Nanobody mutations against a Bacteroidota RNA-binding protein

The target, an RNA-binding protein or one domain of it: MYYYVLSDSVIVTMNILVSNLSANIIADDLVTLFSVYGSVSFAAIVRDKKSGRSKGRAFLEMPHDAQGEQAILALNHSLLDGMEMLVQEIIYKPGEFNN

The starting nanobody: EVQLLESGGGLVQPGGSLRLSCAASGRTSLIFATGWFRQAPGKGREFVATIVWSDGSTYYGDSVKGRFTISRDNSKNTAYLQMNSLRAEDTAVYYCAASLILKSDMSDEKVYVYWGQGTQVTVSS

Backbone model:
Amino acid sequence: MYYYVLSDSVIVTMNILVSNLSANIIADDLVTLFSVYGSVSFAAIVRDKKSGRSKGRAFLEMPHDAQGEQAILALNHSLLDGMEMLVQEIIYKPGEFNN
Amino acid sequence: EVQLLESGGGLVQPGGSLRLSCAASGRTSLIFATGWFRQAPGKGREFVATIVWSDGSTYYGDSVKGRFTISRDNSKNTAYLQMNSLRAEDTAVYYCAASLILKSDMSDEKVYVYWGQGTQVTVSS
Repeated sequence: MYYYVLSDSVIVTMNILVSNLSANIIADDLVTLFSVYGSVSFAAIVRDKKSGRSKGRAFLEMPHDAQGEQAILALNHSLLDGMEMLVQEIIYKPGEFNN
Repeated sequence: EVQLLESGGGLVQPGGSLRLSCAASGRTSLIFATGWFRQAPGKGREFVATIVWSDGSTYYGDSVKGRFTISRDNSKNTAYLQMNSLRAEDTAVYYCAASLILKSDMSDEKVYVYWGQGTQVTVSS
């Protein structure tokens, strides 16, 4: 077995928007689902700042874009807690998740 | 999170029967289906059976059809695998697994995101 030190290796992070989520879904549920396909470095539910209620959307980051592509193919249009979950790549992390 | 607790494994003679149980705890309202996979020494994991919690629909692997029956008790968050007419080739570690989503191929292990630690079933001859 070889271990390679790749001094110039690049992580190609994929930004993923999940929508049409049941209000019962929490970030850990999405980490569990997406982790089947690879590493998840960030996951958060979009919530109304006043009420704390879910807006039915979530943002995830997967540091390996090939794994993210597999996750999107496998999970997009899946029925999750009675709702058809939509999963798509986005170019930018939404500003509300940068801090 | 969902935890799965398996029970009912053991040693049985050919032609005998065993009943496996898989009790779920935690965020169990999200579970779509509970199923069983098995792994014999030196082999990959094989689909055995799954049951959909909402409507009781069942799916069976070809090697167990007619001999194994999967059932559920939603009030106990528990699935059962009744194994009849056991054969030496049924010897394996049996894993309970749970899915949160519906997919067209419920026999694909990647559909299942929670797994028990396994229970040994040994059919002696």

The target site combines helical residues, including D29, T32, L33, V36, Y37 and A74, with strand residues S78 to L80 and loop residues N24 to I26 and D81. The nanobody meets it through R27 and L30 in CDR1 and L100, I101, K103, K110, V113 and Y114 in CDR3. Numbering is sequential along each chain.

All structures, and all verdicts on binding, are computed rather than measured. Each trial mutates the baseline, meaning the best nanobody so far.

1. Q: Is the L100Y, V113Y, Y114H variant a stronger or weaker predicted binder than the baseline? A: Much weaker. In the baseline, L100 rests on target L33, V113 on T32 and L33, and Y114 on T32. The variant cannot be placed with confidence. Two new tyrosines may crowd this helix, though no mutation can be singled out.

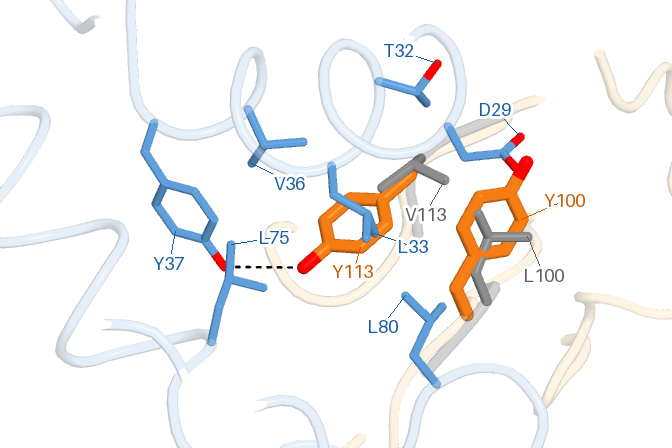
L100Y and V113Y near target T32 and L33, with old side chains gray, new ones orange and target residues blue. Dashes in these pictures mark polar contacts in a single prediction; the discussion ignores those that don't recur across predictions.

2. Q: Consider L30H, I101L and Y114N. Do they raise, lower or preserve predicted binding? A: They lower it sharply. Originally L30 touches target I25 and D81, I101 sits against L33, S78 and L80, and Y114 meets T32. No reliable pose emerges, perhaps because two of these contacts turn more polar while the third changes shape.

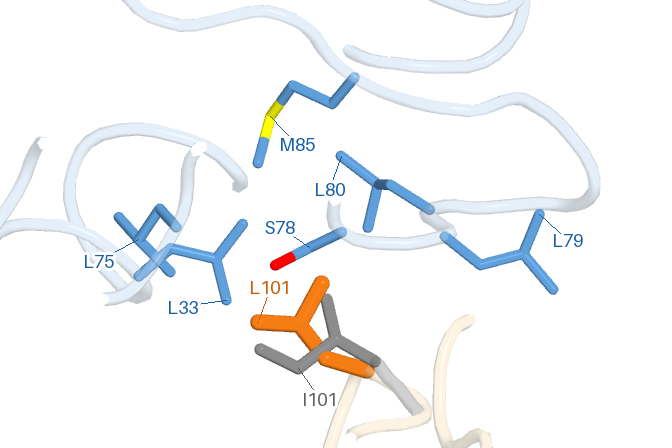
I101L beside target L33, S78 and L80.

3. Q: Are R27K, L102A and V113Y likely to strengthen binding? A: No, the prediction is far weaker, with an uncertain pose. R27 hydrogen-bonds to the target's N24 backbone, lies against I26 and forms a salt bridge with D29. Lysine keeps the charge but may not span all three. Alanine also shortens a side chain that grazes target L79, and tyrosine adds bulk by T32 and L33.

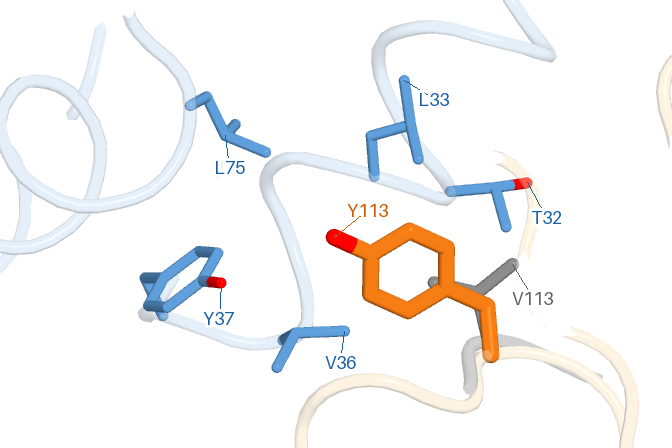
V113Y beside target T32 and L33.

4. Q: Does the L30F variant retain less predicted affinity than the baseline? A: Yes, far less. This CDR1 mutation alone leaves the model unable to settle on a pose. Phenylalanine is hydrophobic too, so its larger, flat ring presumably fits poorly where leucine meets target I25 and D81.

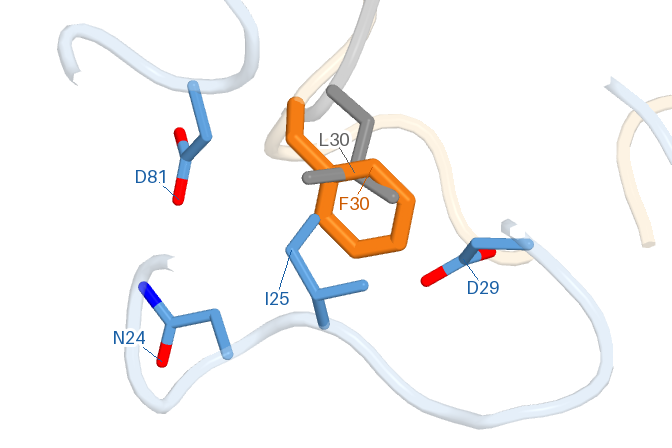
L30F beside target I25 and D81.

5. Q: Is the S29G, L100F, L102F variant predicted to bind more strongly or more weakly? A: More weakly. F100 trades leucine's packing on target L33 for glancing contacts with D29, T32, L33, L79 and L80. G29 loses a faint touch on N24, and F102 still only grazes L79. Nanobody R27 and L30 gain packing on D29, and Y114 a hydrogen bond to T32, but these apparently do not compensate.

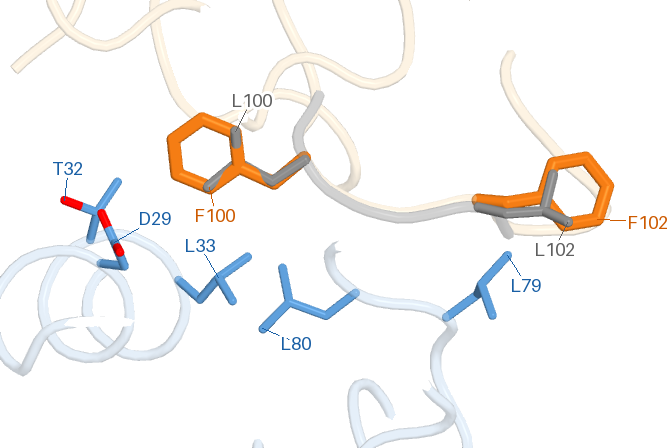
L100F and L102F near target L33, L79 and L80.

6. Q: Consider R27S, I101L and Y114I. What happens to predicted binding? A: It falls steeply, and no dependable pose remains. Serine lacks the charge for arginine's salt bridge with target D29, a plausible cause. However, the side chains against L80 and T32 change shape at the same time.

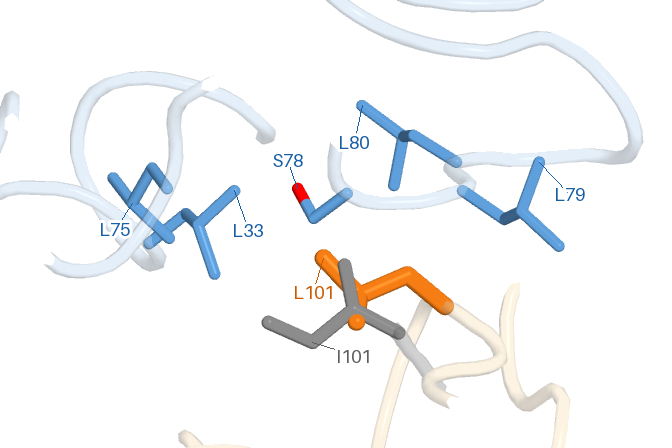
I101L among target L33, S78, L79 and L80.

7. Q: Are R27Y, L100A and K110Y likely to strengthen binding? A: No, they are predicted to weaken it greatly. Tyrosine removes the positive charge facing target D29, alanine offers L33 little to pack against, and a ring replaces the flexible lysine lying on V36. With the pose unresolved, their separate effects are unclear.

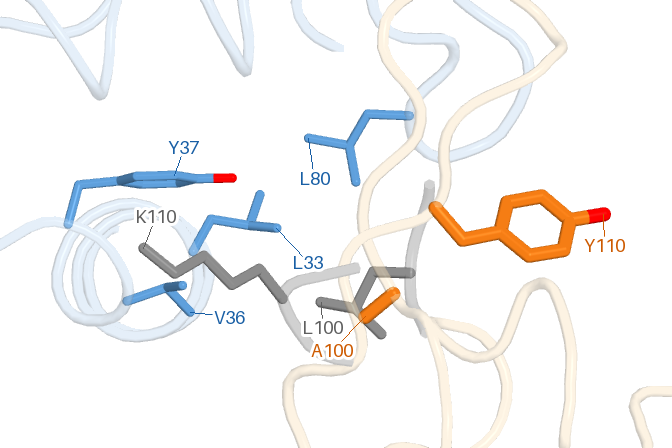
K110Y and L100A overlaid on the baseline's pose, near target L33 and V36.

8. Q: Does the L30N variant retain less predicted affinity? A: Yes, much less, and its placement is unreliable. Asparagine is close to leucine in size but polar. That suggests the contact with target I25 needs a nonpolar surface, even with the acidic D81 alongside.

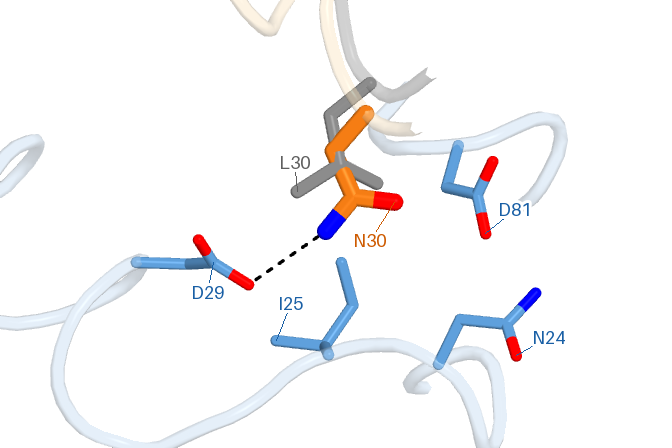
L30N beside target I25 and D81.

9. Q: Is the L30M variant a stronger or weaker predicted binder? A: Weaker, though less drastically than with phenylalanine or asparagine. Methionine still lies against target D81 but loses I25. An unbranched hydrophobic chain seems only a partial substitute for leucine's forked tip.

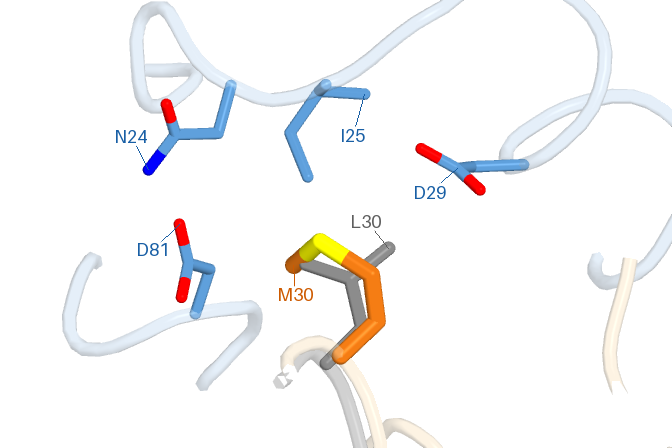
L30M near target N24, I25 and D81.

10. Q: Consider R27Y, L100I and I101W. Do they raise, lower or preserve predicted binding? A: They lower it greatly, leaving no trustworthy pose. The salt bridge to target D29 becomes impossible, and tryptophan may be too large for isoleucine's place among L33, S78 and L80. Either could mask the effect of the subtler L100I.

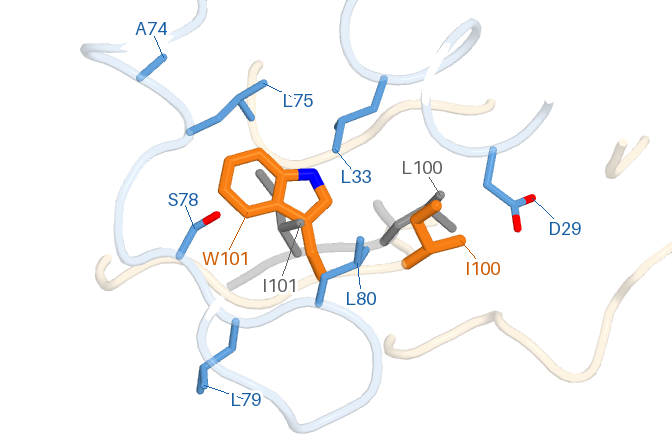
I101W and L100I near target L33, S78 and L80.

11. Q: Are S29R, L100T and K110R likely to strengthen binding? A: No, predicted binding is far weaker. A long arginine replaces a serine that brushes target N24 and D81, threonine brings a hydroxyl toward L33, and the side chain on V36 grows. The pose is too uncertain to show which matters.

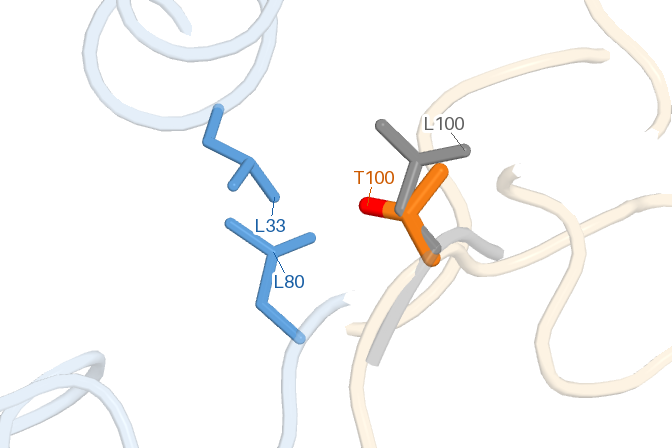
L100T beside target L33 and L80.

12. Q: Does the R27Y, L30R, Y114H variant retain less predicted affinity? A: Yes, far less, with no convincing placement. R30 could in principle pair with target D81, but it replaces the leucine on I25, while Y27 gives up the charge facing D29. The smaller ring at 114, by T32, cannot be judged separately.

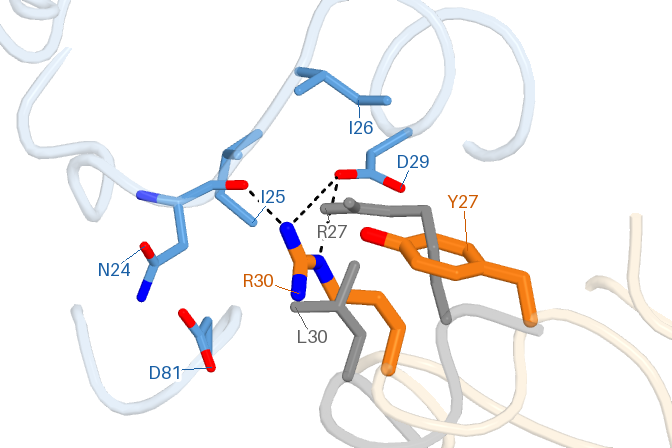
L30R and R27Y near target I25, I26, D29 and D81.

13. Q: Is the L102K variant a stronger or weaker predicted binder? A: Stronger, and it becomes the baseline. Leucine only skims target L79, whereas lysine packs against it and the two backbones form a hydrogen bond. No salt bridge appears, so the gain probably reflects CDR3 settling closer to the target strand.

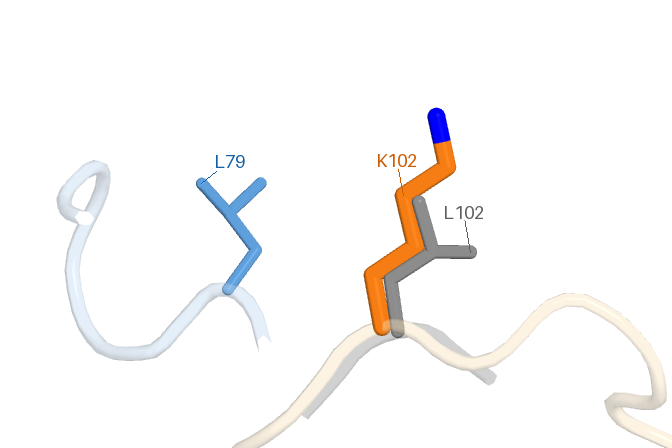
L102K beside target L79.

14. Q: Consider L30D, L100E and K110Y. Do they raise, lower or preserve predicted binding? A: They lower it severely, and the pose becomes doubtful. Acids replace the leucines on target I25 and L33, near the already negative D81 and D29, so repulsion and lost hydrophobic contact are both plausible. The effect of tyrosine by V36 is unknown.

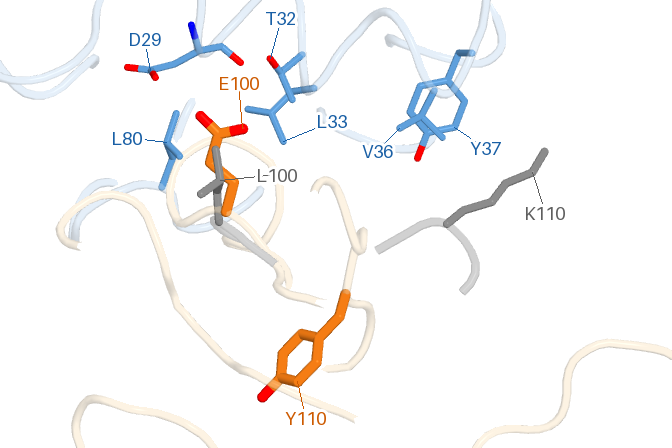
K110Y and L100E overlaid on the baseline's pose, near target D29, L33 and V36.

15. Q: Are L100I, D105T and V113A likely to strengthen binding? A: Yes, predicted binding improves, and all three join K102 in the baseline. Position 100 shifts its packing from target L33 to L80, the smaller A113 still reaches T32 and L33, and nanobody R27 gains packing on D29. Position 105 has no lasting contact before or after. The loop may sit more snugly, but the credit is shared.

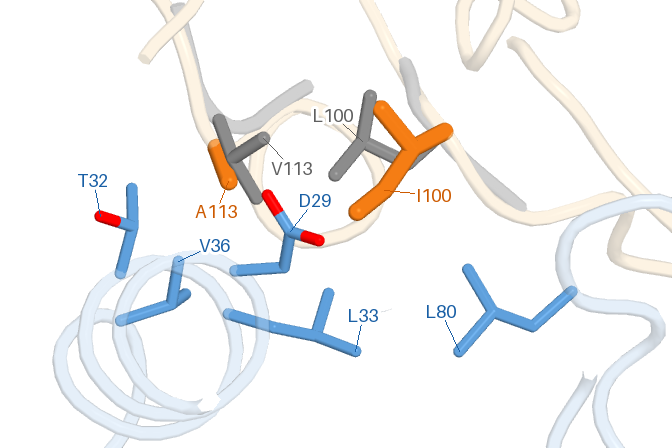
L100I and V113A near target T32, L33 and L80.

16. Q: Does the I101T, K103R, D108G variant retain less predicted affinity? A: No, it holds more, and all three are carried forward. T101, branched like isoleucine, keeps target L33 and L80 but loses S78. R103 hydrogen-bonds to Y37, whereas lysine bonded to the A74 backbone. Position 108 makes no persistent contact either way. The new bond may help, but these contacts do not fully explain the gain.

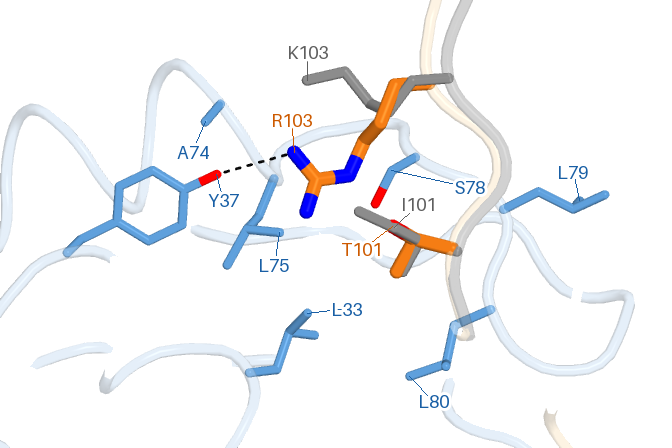
I101T and K103R near target L33, Y37, A74 and L80.

17. Q: Is the R27Y, L30N, Y114W variant a stronger or weaker predicted binder? A: Much weaker, with no credible pose. L30N, by target I25, was already damaging alone. Here it comes with loss of the charge facing D29 and a bulkier ring at T32, and the revised CDR3 does not rescue the combination.

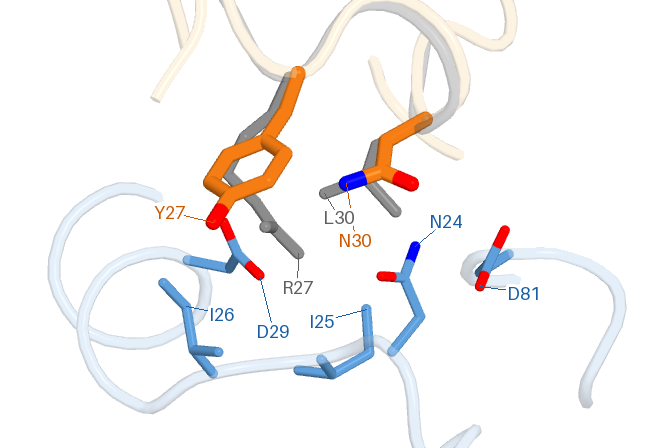
L30N and R27Y overlaid on the baseline's pose, near target I25, D29 and D81.

The best design comes from trial 16 and carries L100I, I101T, L102K, K103R, D105T, D108G and V113A, all in CDR3. It is predicted to bind far better than the starting nanobody, with a confidently modelled interface.

Its sequence: EVQLLESGGGLVQPGGSLRLSCAASGRTSLIFATGWFRQAPGKGREFVATIVWSDGSTYYGDSVKGRFTISRDNSKNTAYLQMNSLRAEDTAVYYCAASITKRSTMSGEKVYAYWGQGTQVTVSS

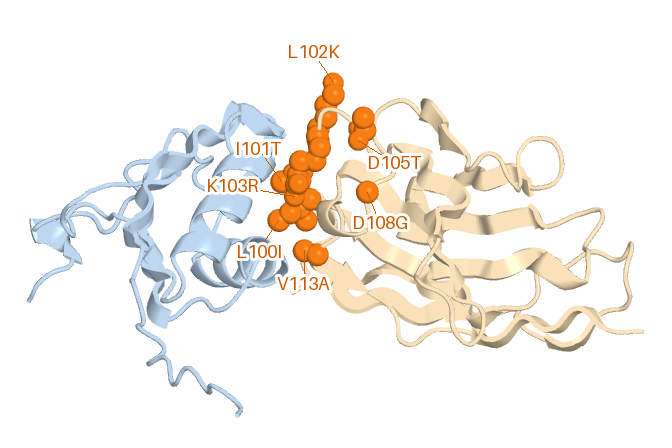
The final complex, with the target pale blue, the nanobody pale orange and mutated side chains as orange spheres.

What does this target want? In CDR1, the predictions favor leucine at 30, against target I25 and D81, where all three single replacements fare worse. They also favor arginine at 27, reaching N24, I26 and D29, although it is only ever replaced alongside other residues.

In CDR3, they favor compact side chains on the hydrophobic patch: I100 on target L80, T101 on L33 and L80, and A113 on T32 and L33, with Y114 kept on T32. Longer basic residues suit the surroundings. K102, the only gain traced to one mutation, pairs with L79. R103 hydrogen-bonds to Y37, while K110 lies on V36 and Y37 and bonds to the latter through its own backbone.

The predictions argue against polar or aromatic residues at 30. Less directly, since these come only in combinations, they disfavor losing R27, putting an acid at 100, and adding rings at 100, 101, 110 or 113.